Point edits to a nanobody directed at eukaryotic translation elongation factor 1 epsilon-1

Target, eukaryotic translation elongation factor 1 epsilon-1: MMALRELSSLEKSLGLKNPNKYCTQGDKKVPVLHSNNGPSLVGLVTIATHLVQEAKRPELLGGSAEHKALVQQWLEYRLTKVDGCHKDDIKTILKDLNSYLEDKVYLAGNQFTLADTLMYYGIHHIIVDLAIQEKEKHMNVTRWFDHVQHYTGVRHHLPPVVVLRNRVYTSGHH

Starting nanobody (VHH): EVQLVESGGGVVQPGGSLRLSCVASRISISSSVMAWYRQTPGNQRDWLATIMFGDIATYADSVKGRFTVSRDNAKNTVYLQMNSLRPEDTALYYCRDVGGDYWGQGTLVTVSS

Co-folded model of the target and the binder:
Amino acid sequence: MMALRELSSLEKSLGLKNPNKYCTQGDKKVPVLHSNNGPSLVGLVTIATHLVQEAKRPELLGGSAEHKALVQQWLEYRLTKVDGCHKDDIKTILKDLNSYLEDKVYLAGNQFTLADTLMYYGIHHIIVDLAIQEKEKHMNVTRWFDHVQHYTGVRHHLPPVVVLRNRVYTSGHH
Amino acid sequence: EVQLVESGGGVVQPGGSLRLSCVASRISISSSVMAWYRQTPGNQRDWLATIMFGDIATYADSVKGRFTVSRDNAKNTVYLQMNSLRPEDTALYYCRDVGGDYWGQGTLVTVSS
Repeated sequence: MMALRELSSLEKSLGLKNPNKYCTQGDKKVPVLHSNNGPSLVGLVTIATHLVQEAKRPELLGGSAEHKALVQQWLEYRLTKVDGCHKDDIKTILKDLNSYLEDKVYLAGNQFTLADTLMYYGIHHIIVDLAIQEKEKHMNVTRWFDHVQHYTGVRHHLPPVVVLRNRVYTSGHH
Repeated sequence: EVQLVESGGGVVQPGGSLRLSCVASRISISSSVMAWYRQTPGNQRDWLATIMFGDIATYADSVKGRFTVSRDNAKNTVYLQMNSLRPEDTALYYCRDVGGDYWGQGTLVTVSS
């Protein structure tokens, strides 16, 4: 399952050494993490937030109240607007992200957060399928994507995407 | 240049309501992350609420349940509905384009008996 593979990749990026066993529920195959010490955790973002806390990396969830809220908004955006989006919605997603990222390295403030990791995982299938002209049209998104895919430990199971601004001069590599 | 113009401030009694507006020009709020802040003299601006594209909104604990942020993309306008106002809500209220770090000039809200 894509969500279970995504959670496994997140565990590795966080340096968690004991892989969790996940299952799914419902027609949408929502991930579930069972706990010996409390109620089960249901949903990608709920589980991912728990993993960040388990890894003792609270900075990935944001610092100030405003920063934490922005991280949570991006995580909700991933779940409610990106996941299961229709093909016609892809243009809007790319436009909004590209406009937002004009002068930014990260989605939520001036530092890498869980928002960057989960958004990267969520739109990888969109970016990998973009034609070169479309990548150039959305150069802020592709710059951010390229930065995140080279961020230590994040990419794991996903193929790298080439996002060169100039089309690669393969002839110049003879 | 980006302009953000707040309006709708005024004097209101405790328990009352006001709706603030923030009209943007030279940016499209449909692709923006927009936020409301307030400031009292001698203090830093306090974050109140943020609304992002897709109409996803969050609130500071101090105003959750009393304030609602919304937007009208056709009018390029963000709103802050403030209910159950208290004297401590008296402040200059700003809207901000978080992405571009642009601020409005503010609108004054006074809550007094």

The site was a mainly helical surface of the target, formed by the stretch from Ala65 to Lys81 and a second stretch around Asp96 and Tyr100. In the starting design, the binder's CDR2 lay across target Gln73, Trp74 and Tyr77, and CDR1 reached target Asp96 and Tyr100. Target Glu66 formed a hydrogen bond with Tyr37 of the binder's framework and a salt bridge with Arg96 of CDR3. Residues are numbered sequentially along each chain, without an antibody numbering scheme.

All structures and effects described here were computed, and none was confirmed by experiment. Each mutant carried one binder edit and was compared with the working design, meaning the best design up to that point.

Gly54Ser, in CDR2, lowered predicted affinity. The glycine had only grazed target Lys81, and the mutant could not be placed on the target with confidence, so contacts did not explain the loss. Glycine allows backbone conformations that other residues adopt less easily, which may have mattered in this loop.

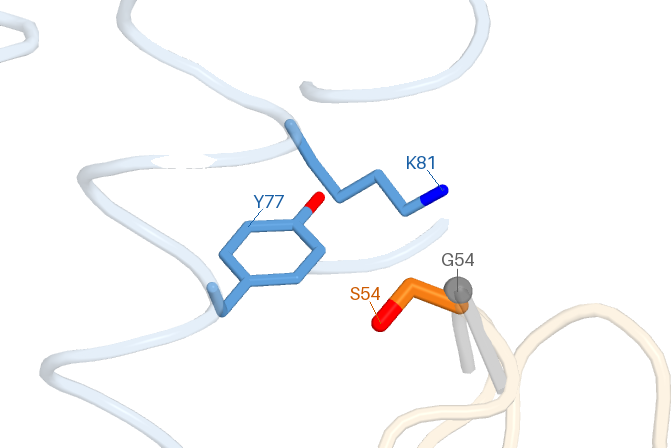
Gly54Ser beside target Tyr77 and Lys81, with the old residue in gray, the new one in orange and the target's residues in blue. In every panel, a dashed line is a polar contact in that particular model; the text goes by what most predictions agree on, which may be fewer bonds.

With Phe53His, also in CDR2, computed binding went down sharply. The phenylalanine had rested against target Trp74, Tyr77, Asp96 and Tyr100, spanning both stretches of the site, whereas the mutant had no reliable modelled position. Histidine keeps a flat ring but is smaller and more polar, and probably suited this largely aromatic patch poorly.

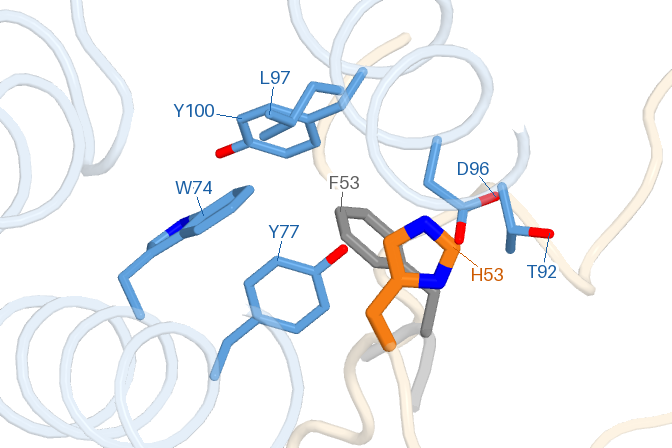
Phe53His laid onto the earlier design's pose, among target Trp74, Tyr77, Asp96 and Tyr100.

The CDR2 edit Ile56Thr was expected to reduce affinity. The isoleucine had lain along target Gln73, Glu76 and Tyr77, with a backbone hydrogen bond to Gln73. The mutant's binding mode was uncertain. Threonine is branched in the same way but is shorter and carries a hydroxyl, so it may have offered the helix too little nonpolar surface.

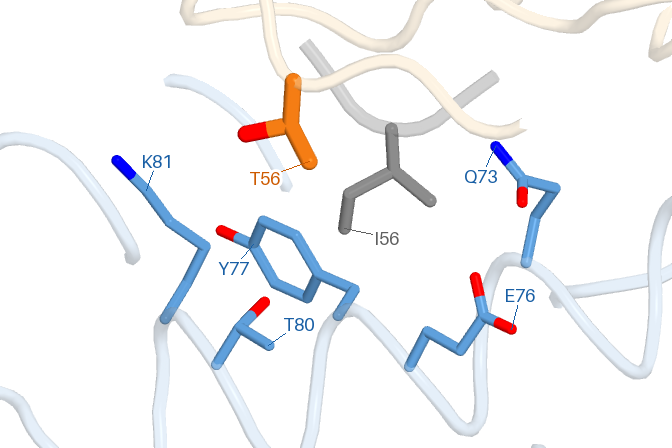
Ile56Thr with target Gln73, Glu76 and Tyr77.

Ser31Trp, in CDR1, had a negative predicted effect. The serine had made a hydrogen bond to target Asp96. Tryptophan also bonded to Asp96, touched target Trp74, Tyr77 and Lys81, and added a backbone hydrogen bond to target Gln73, but the whole binder shifted. Binder Val33 and Met52 found new contacts, while Val33 left target Tyr100, binder Trp47 left target Ala69, and binder Thr50 lost its backbone bond to Gln73. Making room for the large ring apparently cost more than its contacts returned.

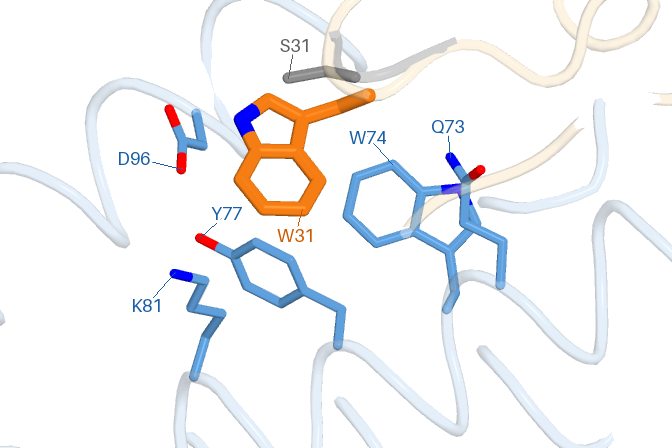
Ser31Trp, with the old binder laid onto the new pose, near target Gln73, Trp74, Tyr77, Lys81 and Asp96.

Met52Val, in CDR2, was predicted to diminish binding greatly. Methionine had fitted against target Gln73, Trp74 and Tyr77, and no dependable complex emerged with valine. A short, branched side chain probably could not reach the surface that the long, flexible one had covered.

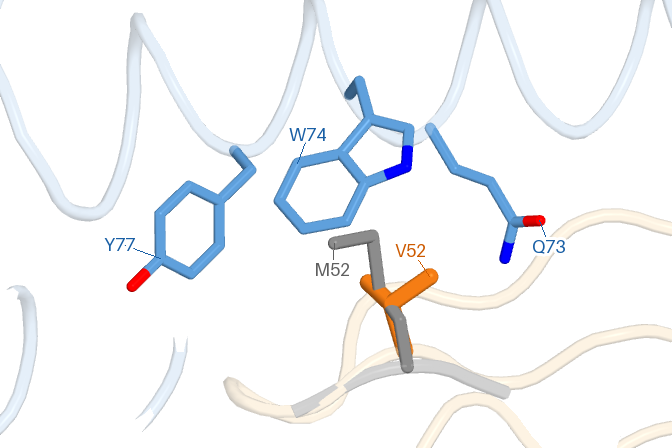
Met52Val facing target Gln73, Trp74 and Tyr77.

For Ser31Glu, predicted affinity was far lower. The edit replaced the hydroxyl that had bonded to target Asp96 with a longer, negatively charged side chain. Repulsion between the two carboxylates was a plausible cause, although the mutant's placement was too uncertain to show it.

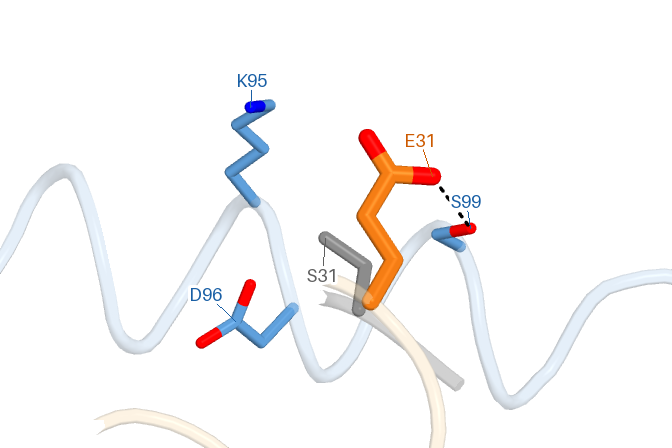
Ser31Glu near target Lys95, Asp96 and Ser99.

Phe53Leu left computed binding about the same. Leucine touched the same target residues as phenylalanine, namely Trp74, Tyr77, Asp96 and Tyr100, although binder Trp47 lost its contact with target Ala65. Taken with the histidine mutant, this suggested that position 53 needed hydrophobic bulk more than an aromatic ring. The edit was not kept, and the starting sequence remained the working design.

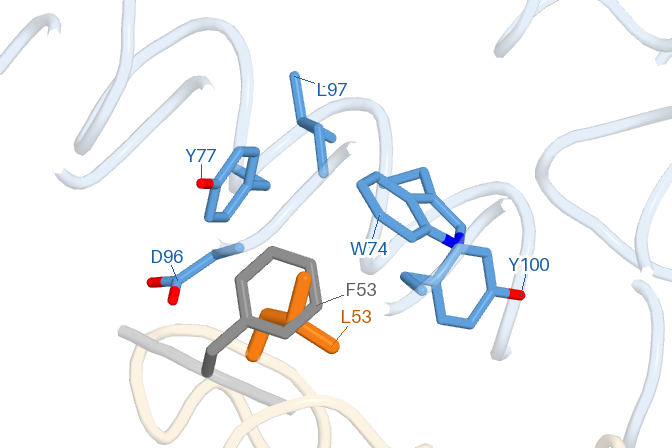
Phe53Leu among target Trp74, Tyr77, Asp96 and Tyr100.

Gly99Asn, in CDR3, was predicted to boost binding greatly. The glycine had made only marginal contact with Lys104, in a loop of the target. Asparagine formed a hydrogen bond to target Ser99, lay against target Tyr100 and made a backbone hydrogen bond to Lys104. Its binder neighbor Val98 gained a backbone bond to Lys104 as well. The short amide side chain seemed to anchor CDR3 on a polar edge of the site that had been little used. This mutant became the working design.

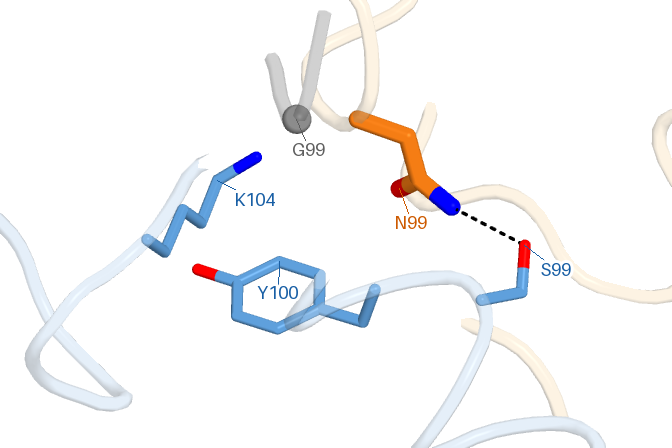
Gly99Asn with target Ser99, Tyr100 and Lys104.

On that background, Gly54Glu made computed binding go down. In the working design the glycine had a backbone hydrogen bond to target Lys81. Glutamate instead formed a salt bridge with Lys81 and touched target Tyr77, but it also came close to the like charge of target Asp96, and binder Asn99 lost its bond to target Ser99. These costs may have outweighed the salt bridge. Since serine had also been unfavorable, the loss of glycine itself may have contributed in both cases.

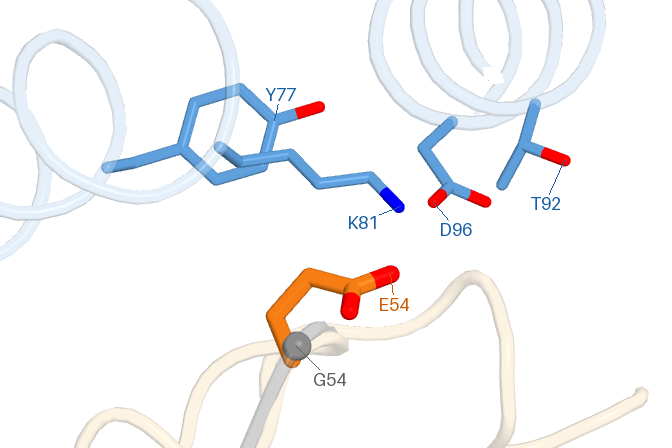
Gly54Glu near target Tyr77, Lys81 and Asp96.

The predicted effect of Ile56Lys was strongly negative. Lysine might in principle have paired with target Glu76, but the mutant gave no trustworthy pose. Its flexible, charged side chain was probably a poor substitute for the compact packing of isoleucine against target Gln73, Glu76 and Tyr77.

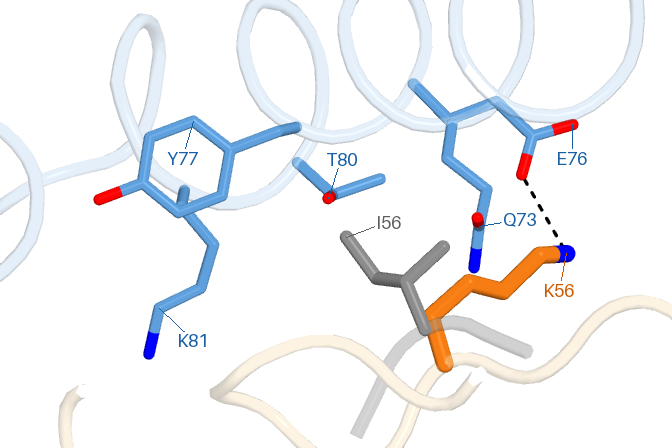
Ile56Lys beside target Gln73, Glu76, Tyr77 and Lys81.

Ile56Gly gave much lower predicted affinity. It removed the side chain that had covered the same helical surface, and the binder again could not be positioned reliably. Threonine, lysine and glycine together pointed to a need for nonpolar bulk at position 56, with the smallest loss coming from the residue closest to isoleucine in shape.

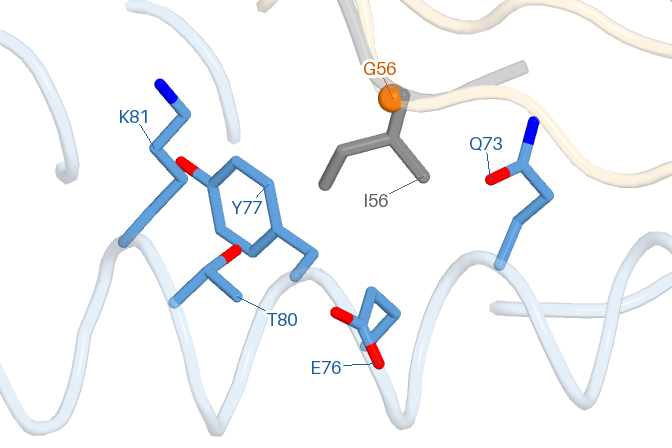
Ile56Gly opposite target Gln73, Glu76 and Tyr77.

Asn99Ile was expected to reduce affinity by a large margin. Isoleucine still touched target Tyr100, but the hydrogen bonds to target Ser99 and Lys104 were gone. Binder Val98 also lost its backbone bond to Lys104, and binder Ser31 its bond to target Asp96. Nonpolar contact alone therefore seemed unable to replace the polar network around the asparagine.

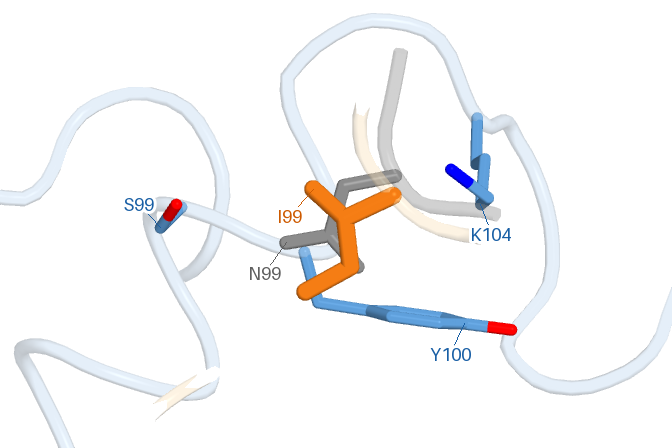
Asn99Ile with target Ser99, Tyr100 and Lys104.

With Val98Leu, in CDR3, predicted affinity was higher. Both residues made the same backbone hydrogen bond to target Lys104, so the contacts did not account for the gain. Leucine branches farther from the backbone and may have let the loop settle more comfortably, but this was conjecture. The edit joined Gly99Asn in the working design.

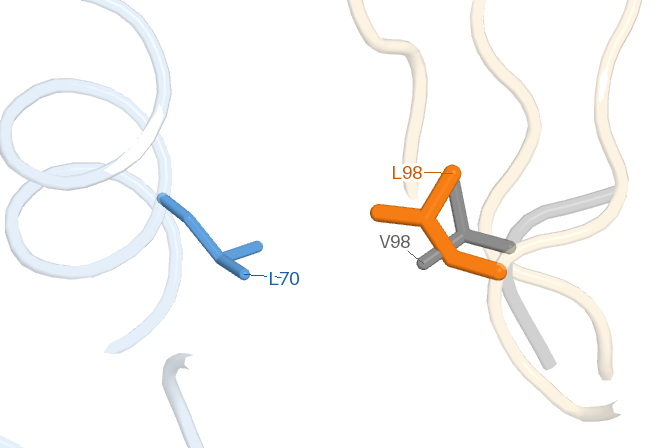
Val98Leu shown with target Leu70.

Asn99Ser was predicted to diminish binding relative to this new working design. Serine preserved the contact with target Tyr100 and the backbone bond to target Lys104, but not the hydrogen bond to target Ser99. Although polar, it was probably too short to span that gap.

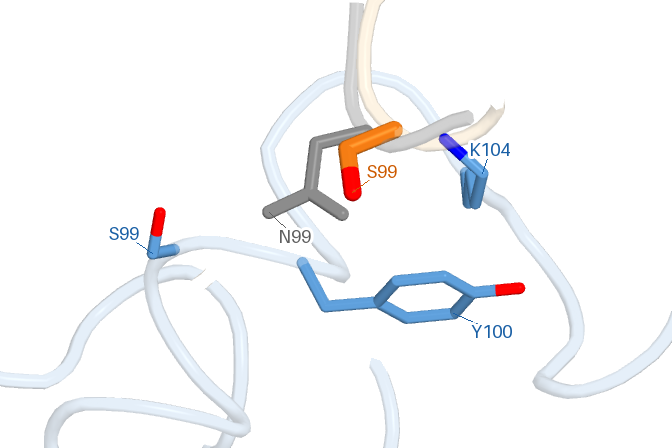
Asn99Ser beside target Ser99, Tyr100 and Lys104.

Asn99Gln sent computed binding down steeply. Glutamine retained the interactions with target Ser99, Tyr100 and Lys104 and added a hydrogen bond to the backbone of Ser99, while binder Ser31 ceased to pack against target Asp96. These changes did not readily explain so large a loss. The extra methylene group may have forced a less favorable fit even though the amide still found partners.

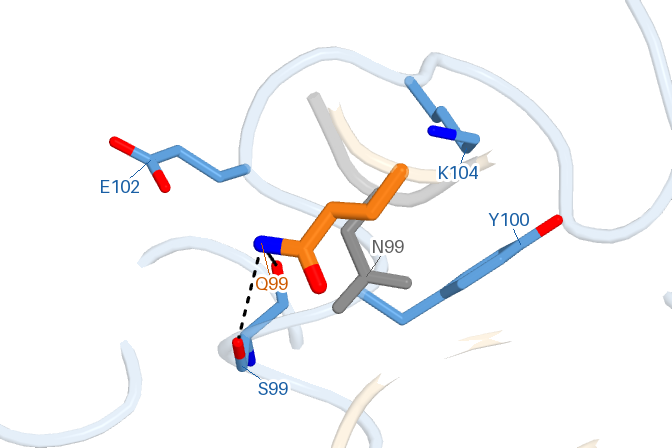
Asn99Gln near target Ser99, Tyr100, Glu102 and Lys104.

The best design overall was Gly99Asn/Val98Leu, which had a confidently modelled interface and far higher predicted affinity than the starting nanobody.

Final nanobody: EVQLVESGGGVVQPGGSLRLSCVASRISISSSVMAWYRQTPGNQRDWLATIMFGDIATYADSVKGRFTVSRDNAKNTVYLQMNSLRPEDTALYYCRDLNGDYWGQGTLVTVSS

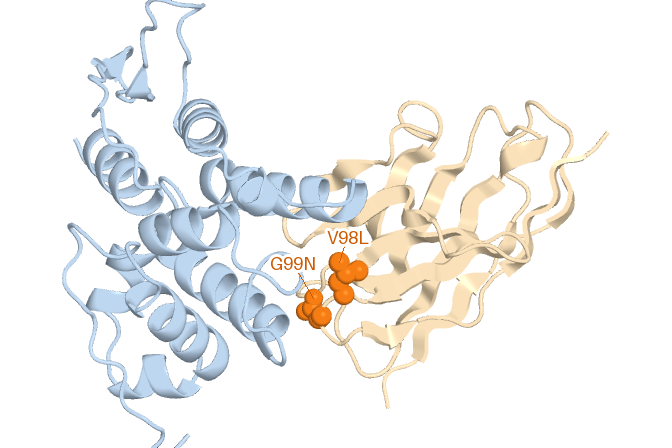
The final complex, with the target in pale blue, the binder in pale orange and the side chains introduced by Gly99Asn/Val98Leu as orange spheres.

For this target, the predictions favored a binder that laid hydrophobic CDR2 side chains over target Gln73, Trp74, Tyr77 and Tyr100. That meant the long methionine at binder position 52, phenylalanine or leucine at 53, and isoleucine at 56, with glycine retained at 54. Polar contacts surrounded this core, with the small binder Ser31 facing target Asp96 and binder Asn99 engaging target Ser99, Tyr100 and Lys104. Asparagine was preferred there to shorter, longer and nonpolar alternatives, and leucine was preferred to valine at 98. Binder Tyr37, Trp47 and Arg96 around target Glu66, and binder Thr50 and Thr58 at target Gln73, also formed part of the interface but were never varied. The predictions disfavored short, polar or charged replacements for the CDR2 hydrophobes, a bulky ring at 31, and acidic side chains near target Asp96. Added contacts did not ensure better computed binding when existing ones were lost along the way.